# Nanobody design against a bacterial CopC domain-containing protein

The target, a bacterial CopC domain-containing protein: MTPLKLKRLILFGAVIFMISPSPARGHAFPMRSEPRVGRTIVTSPQKVTIWFDGELEAAFSTIAVYNSSKQRIDKGNGRVNPSDATVLEVEIPPLPAGTYRVHWSVVAKDTHRTEGDFPFTVEGKFP

The starting nanobody, numbered sequentially: DVQLQASGGGSVQAGGSLRLSCVASQNISDFSSMGWYRQVPGSQRERVALIFGDNPYYAGSVEGRFTISRDNAKNSIYLQMNNLKPEDSAVYYCRAAGDNGYWGQGTQVTVSS

Predicted structure:
């Protein structure tokens, strides 16, 4: 039954939407984040979120946010989202203008650790 | 709309090397991730390599043999494939992801034994 009833998908060669059974397999790679990598934002975000393409082991997955002086400034509640095991998140307080760096380290179902970091920038609200 | 143009595929004997290129129509720093996937007929598309921010990530089957890199000035990412094996034969696709995912057209890699 290759002619799936969902054949109205418009594809530019994108096949990812055809993968129905998508449990985590192997490493979990980061796919996107909010704030976006390297973005300058004008509204201080309430949290940092990273979406992975595989499920994470909550007990061994961490996320922290640092200011430009390398001081940790998140609320200390980093977690794998209890409703979506592919999502890693941490809450942050209102941030002054400046550059911040997110550090994350996750363990996927295949027990492999993946880690990385990325920056974002908060602009001041003063015109 | 974002367009990705992949190139550099071809035929090579086992043990050989190829370099794939993917040129984006906009600044690649606008994407949270860019990477390479591959697909063999009859199989699901699999992840090969990904850059998220400044960090590369590799599938276990290619680690140590393939290198992904980024050149922001040329709006391009590359996949250097060394010590190629017949099981690396596939159509290779580049992908860019931000709020939305975008795919390039595939480029065929054929590795003969």
């Amino acid at each position: 039954m290759t002619p799936l009833k969902l054949k109205r998908l418009i594809l530019f060669g994108a096949v990812i939407f055809m993968i129905s059974p998508s449990p985590a397999r192997g490493h979990a790679f980061p796919m996107r984040s909010e704030p976006r990598v390297g973005r300058t934002i004008v509204t201080s975000p309430q949290k940092v979120t990273i979406w992975f393409d595989g499920e994470l082991e909550a007990a061994f997955s961490t996320i922290a946010v640092y200011n430009s002086s390398k001081q940790r400034i998140d609320k200390g509640n980093g977690r794998v989202n209890p409703s979506d095991a592919t999502v890693l998140e941490v809450e942050i307080p209102p941030l002054p203008a400046g550059t911040y760096r997110v550090h994350w380290s996750v363990v996927a179902k295949d027990t492999h650790r993946t880690e990385g970091d990325f920056p974002f920038t908060v602009e001041g609200k003063f015109p | 709309d974002v367009q990705l143009q992949a190139s550099g595929g071809g035929s090579v004997q086992a043990g050989g090397s190829l370099r794939l290129s993917c040129v984006a129509s906009q600044n690649i720093s606008d994407f949270s991730s860019m990477g390479w996937y591959r697909q063999v007929p009859g199989s699901q598309r699999e992840r090969v390599a990904l850059i998220f921010g400044d960090n590369p990530y590799y599938a276990g089957s290619v680690e140590g043999r393939f290198t992904i890199s980024r050149d922001n000035a040329k709006n391009s990412i590359y996949l250097q494939m060394n010590n190629l094996k017949p099981e690396d034969s596939a159509v290779y696709y580049c992908r860019a992801a931000g709020d939305n995912g975008y795919w390039g057209q595939g480029t065929q890699v054929t590795v003969s034994s």

All structures and binding effects described here were predicted by computation, and none was measured.

## CDR2 and the target's nonpolar surface

The binder was changed by F52M + Y57V + R95L, and predicted binding was greatly impaired. Binder F52 had rested on target P30, M31, R32, V37 and F118, and binder Y57 on target F29, P30, W104 and T114, while R95 in CDR3 only grazed target M31. No reliable pose emerged, perhaps because both rings were lost.

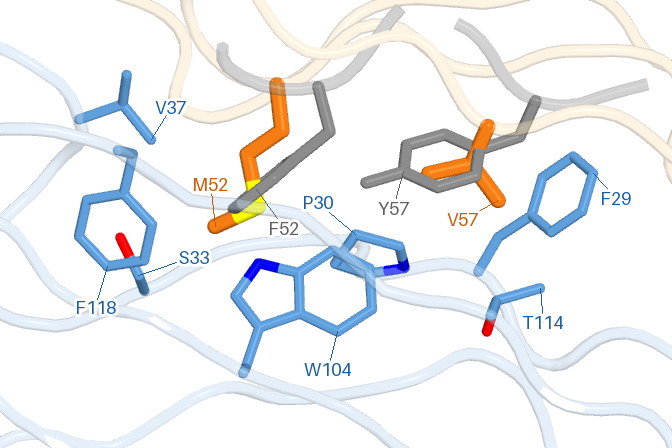
F52M + Y57V near target P30, W104 and F118, with old side chains gray, new ones orange and target residues blue. Throughout, dashed lines are the polar contacts of just the one model drawn; a bond that most other predictions lack is treated as absent in the text.

According to the prediction, G53W made the starting binder better at holding the target. The CDR2 glycine had hardly reached target V37, whereas tryptophan lay against V37, G38, F118 and P119, probably burying more nonpolar surface. Binder L50 also gained contact with target M31. This variant became the running best.

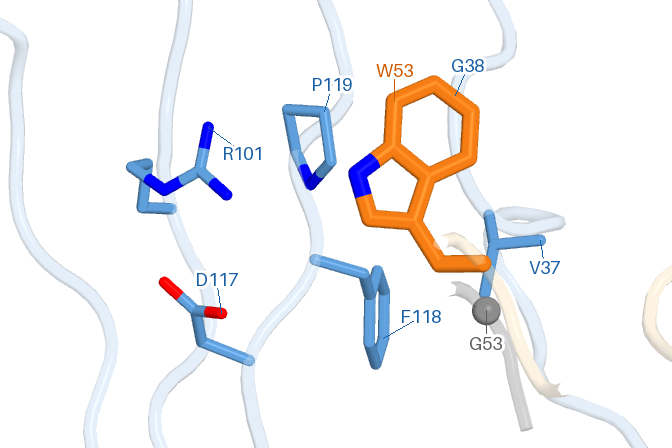
G53W beside target V37, G38, F118 and P119.

## CDR1 and the target's charged residues

D30R + S32G + N55E was computed to be highly unfavorable, leaving no dependable pose. Binder D30 had formed a salt bridge with target R39, binder S32 had touched target R32, and binder N55 had hydrogen-bonded to the target's D117 backbone. Placing arginine among the target's arginines may have caused repulsion.

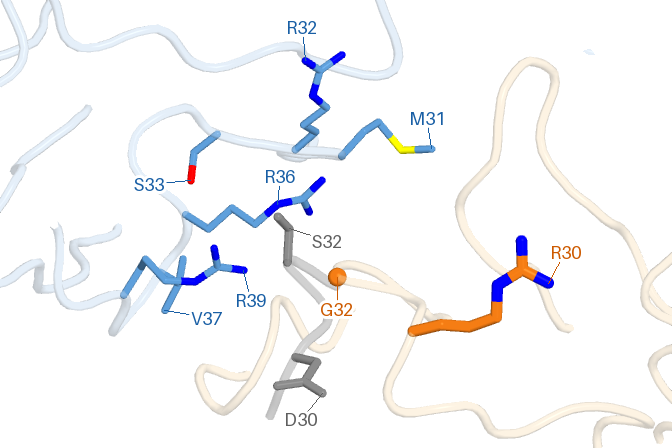
D30R + S32G near target R32, R36 and R39.

With S32D + S33R, the binder was predicted to bind more tightly, and both changes were kept. Binder D32 still touched target R32 and added a salt bridge to R36. Binder R33 stayed against target M31, moved its backbone hydrogen-bond partner from M31 to P30, and paired with target D53. Binder S29 gained a backbone hydrogen bond to target R39, while binder L50 left target M31. Complementary charges plausibly explained the gain.

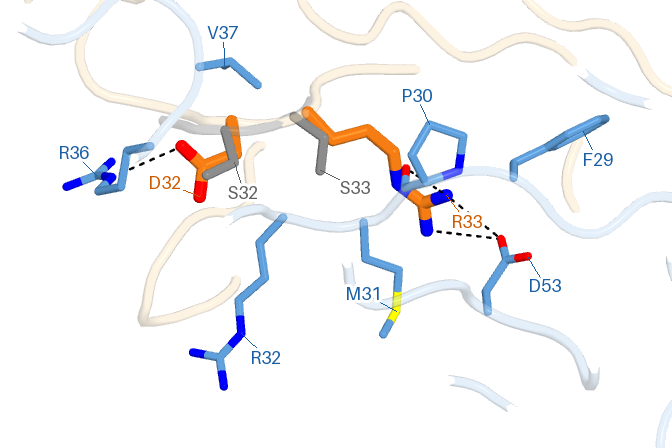
S32D + S33R with target P30, M31, R36 and D53.

Under F31L + R33Y, modelled affinity went down. Binder position 31 only brushed target R39 with either residue. Tyrosine at binder position 33 preserved packing against target M31 but lost the D53 salt bridge and the hydrogen bond to the P30 backbone, the likelier source of the decline.

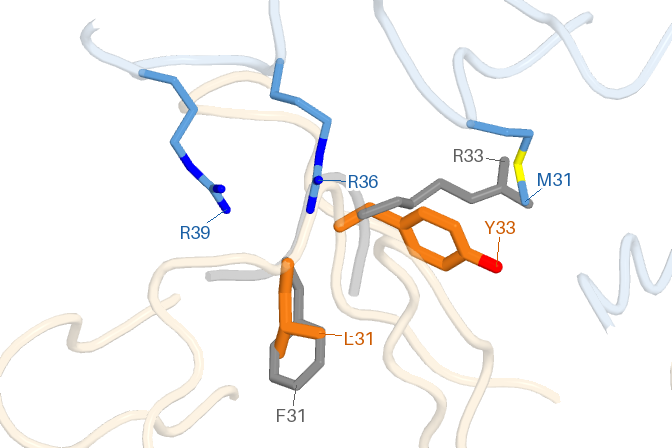
F31L + R33Y near target M31, R36 and R39, with the old binder laid onto the new pose.

## The surface around target F29 and W104

Put simply, D30A + L50D + Y57W made the binder stick less tightly in the prediction. The pose shifted, and binder W57 retained only target F29 from the tyrosine's contacts, suggesting that the larger ring fitted poorly. Binder D50 put a charge against that same nonpolar residue, and binder A30 lost the backbone hydrogen bond to target R39.

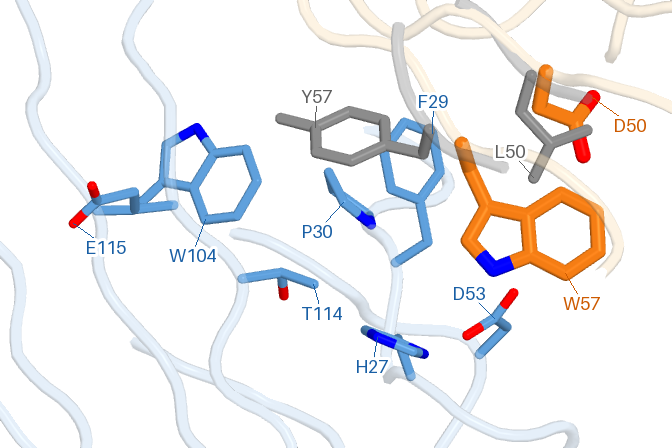
L50D + Y57W beside target F29, P30 and W104.

The binder was changed by Y57T alone, and a large predicted impairment followed, with no trustworthy pose. Tyrosine had covered target F29, P30, W104 and T114 and hydrogen-bonded to the E115 backbone. Threonine was probably too short to span this surface. This variant isolated binder position 57 as a major support of the modelled interface.

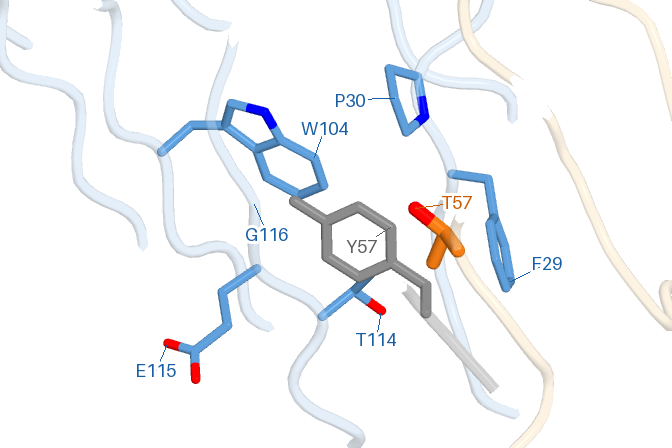
Y57T with target F29, P30, W104, T114 and E115.

## CDR1 and CDR2 around target M31 and V37

According to the prediction, F31W + R33K + F52Y made the binder much worse at holding the target, and it could not be placed reliably. Lysine kept the charge that had paired with target D53 but lacked arginine's hydrogen-bonding geometry. Tyrosine added a hydroxyl to a ring packed against target V37 and F118, and tryptophan enlarged a peripheral residue. Any of these could have mattered.

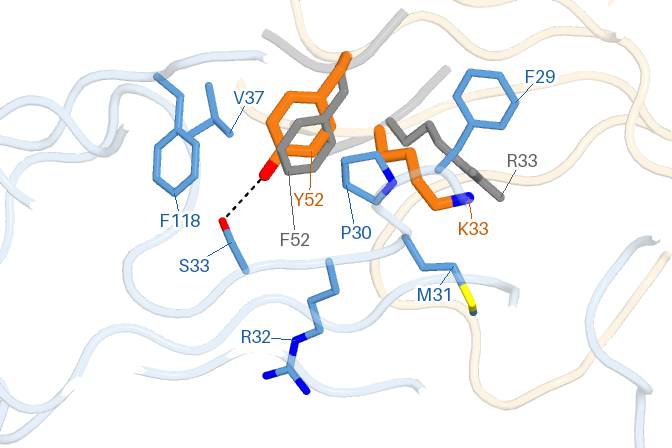
R33K + F52Y near target P30, M31, V37 and F118.

D32S + W53G + G98S was unfavorable for computed binding. Binder S32 contacted target V37 but gave up the R36 salt bridge, and binder G53 lost the tryptophan's broad packing. S98 in CDR3 scarcely met target M31. Undoing the earlier charge pairing and burial offered the simplest explanation.

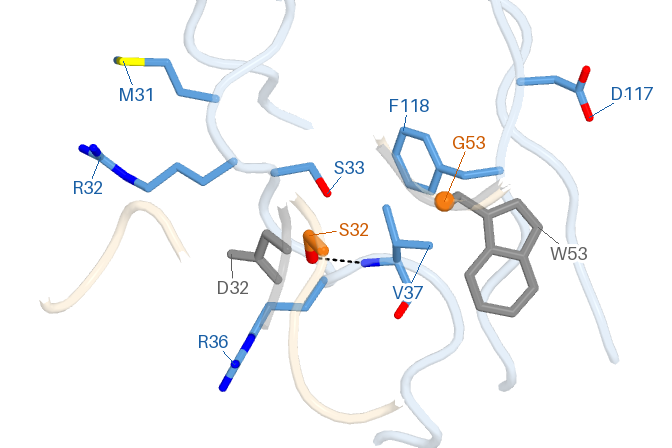
D32S + W53G with target R32, R36, V37 and F118.

With F31Y + L50S + Y58V, the modelled binder appeared to bind far less tightly. Binder F31 and Y58 had made only marginal contact, and binder S50 still touched target F29. Yet the pose shifted: binder R33 lost its hydrogen bond to target P30, and framework R47 left target F29. The contacts at the changed positions did not readily explain so large a loss.

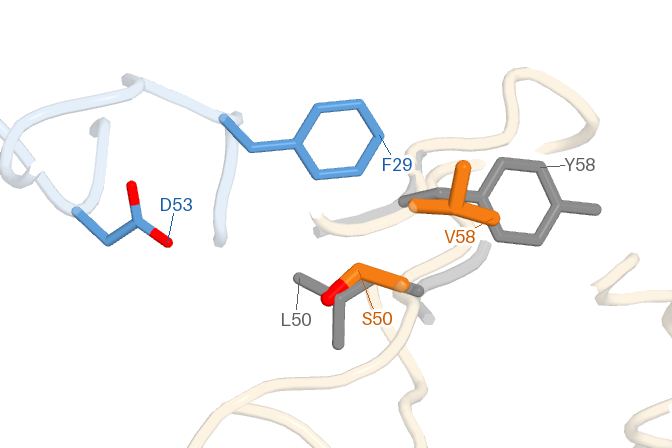
L50S + Y58V near target F29 and D53.

Under R33S + F52L + Y58S, predicted affinity fell steeply, and no convincing pose remained. The variant removed both the arginine that paired with target D53 and the ring lying across target P30, M31, R32, V37 and F118. Those losses probably mattered more than binder Y58's glancing contact with target F29.

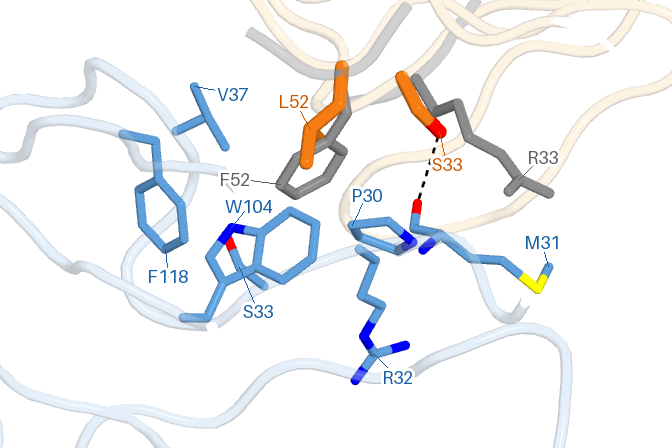
R33S + F52L beside target P30, M31, V37 and F118.

In short, S29A + F31D + W53L was predicted to make the binder stick far less tightly, with its placement uncertain. Leucine offered less surface than tryptophan to target V37, G38, F118 and P119. Binder S29 had bonded to target R39 through its backbone, and binder F31 had hardly touched it, so any harm there may have come through CDR1's shape.

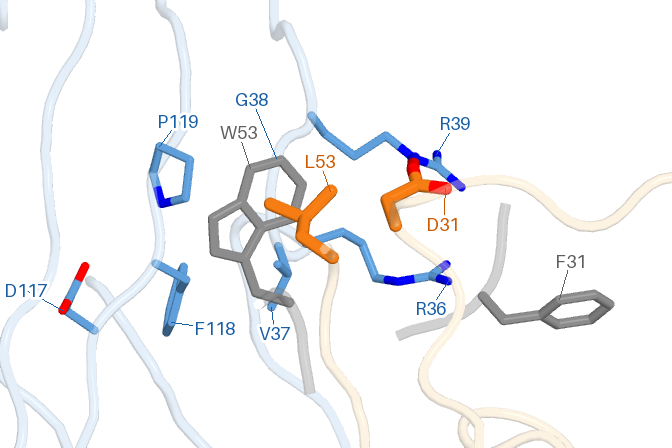
F31D + W53L near target V37, R39, F118 and P119.

The binder was changed by D32S + R33W, and computed binding suffered badly. The salt bridges to target R36 and D53 disappeared. Binder W33 packed against target M31 and hydrogen-bonded to its backbone, but this apparently could not replace the paired charges.

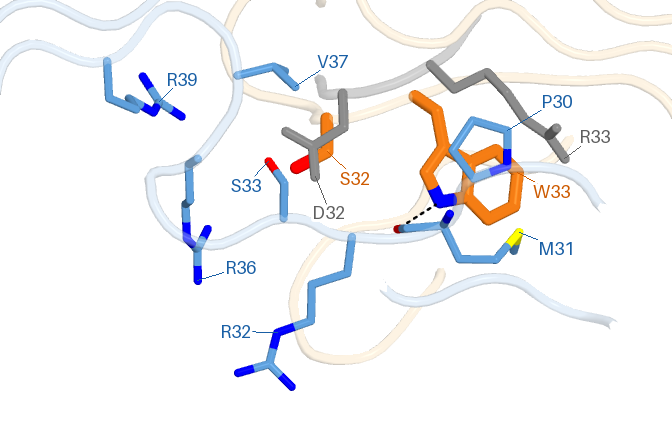
D32S + R33W with target M31, R32, R36 and V37.

## The CDR loops from target F29 to R39

According to the prediction, L50V + Y57F + A97L made the binder better at holding the target, and this variant became the running best. Binder V50 kept contact with target F29. Binder F57 retained the ring's packing and now rested against target E115 without the hydrogen bond, suggesting that the hydroxyl was dispensable. In CDR3, L97 reached target M31, where alanine had made no lasting contact. Added nonpolar burial may have helped, although no change was tested alone.

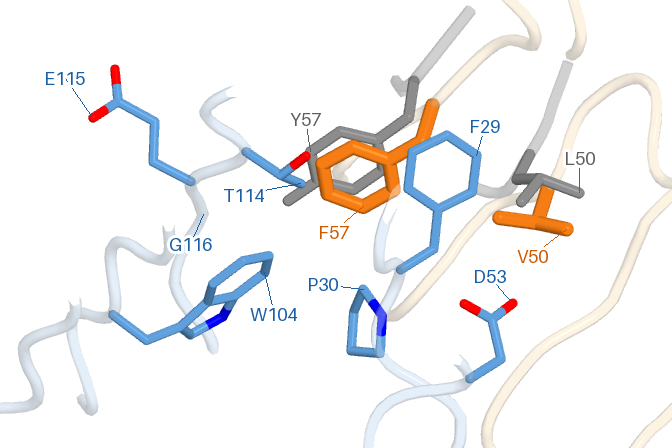
L50V + Y57F beside target F29, W104, T114 and E115.

F52I + N55R + F57R was highly unfavorable for predicted binding and gave no reliable pose. It removed the rings flanking target P30 and replaced binder N55, which had touched target G116 and hydrogen-bonded to the D117 backbone. Arginine was probably a poor match for the largely nonpolar surface at target F29 and W104.

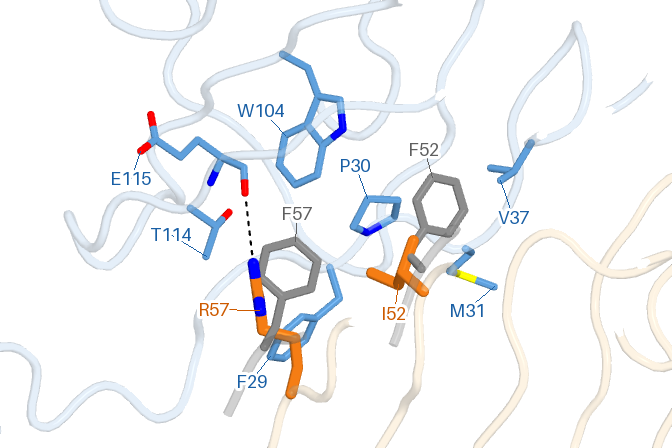
F52I + F57R near target F29, P30, V37 and W104.

With D30L + D32S, the binder was expected to bind much less tightly. Binder S32 lay against target V37 and lost the R36 salt bridge. Binder L30 lost the backbone hydrogen bonds to target R36 and R39, suggesting that the loop had moved. Removing both acids probably weakened attraction to this arginine-rich patch.

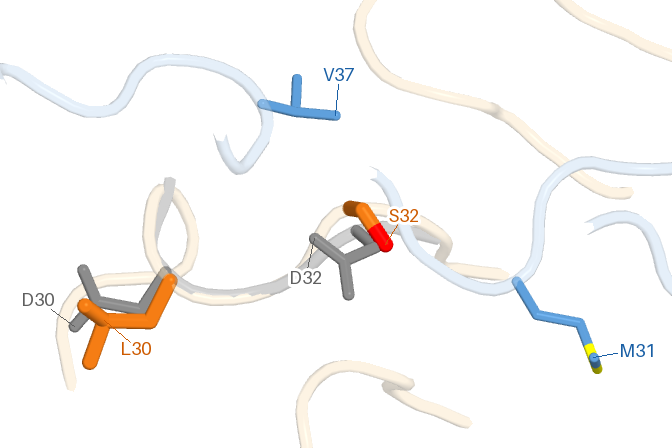
D30L + D32S near target M31 and V37, with the old binder laid onto the new pose.

## The whole interface

The best design carried S32D + S33R + L50V + G53W + Y57F + A97L. It was predicted to bind far better than the starting nanobody, with a confidently modelled interface.

Its sequence: DVQLQASGGGSVQAGGSLRLSCVASQNISDFDRMGWYRQVPGSQRERVAVIFWDNPFYAGSVEGRFTISRDNAKNSIYLQMNNLKPEDSAVYYCRALGDNGYWGQGTQVTVSS

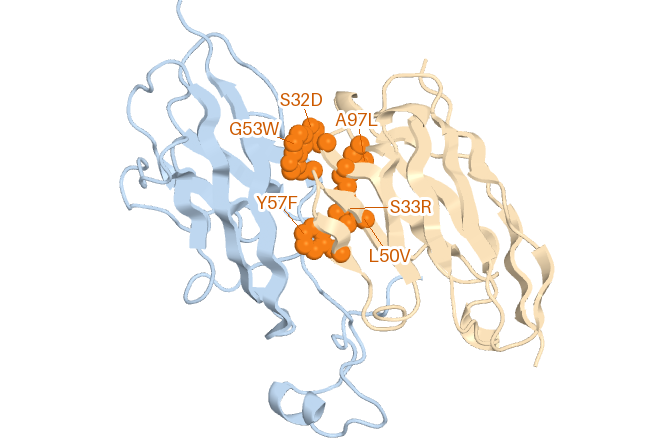
The final complex, with the target pale blue, the binder pale orange and side chains that differ from the start as orange spheres.

The predictions favored an aromatic CDR2: binder F52 over target P30, V37 and F118, binder W53 extending to target G38 and P119, and phenylalanine or tyrosine at binder position 57 over target F29 and W104. Only positions 53 and 57 were tested singly. Nonpolar binder V50 and L97 added cover on target F29 and M31, respectively.

Around this core, the predictions favored complementary charges, with binder D32 and D99 facing target R36, and binder R33 and R47 facing target D53. Binder D30 and N55 supplied hydrogen bonds. They disfavored threonine at binder position 57 and, in combined changes, tryptophan there, replacing F52, shrinking W53, making position 50 polar, or giving up D32 or R33.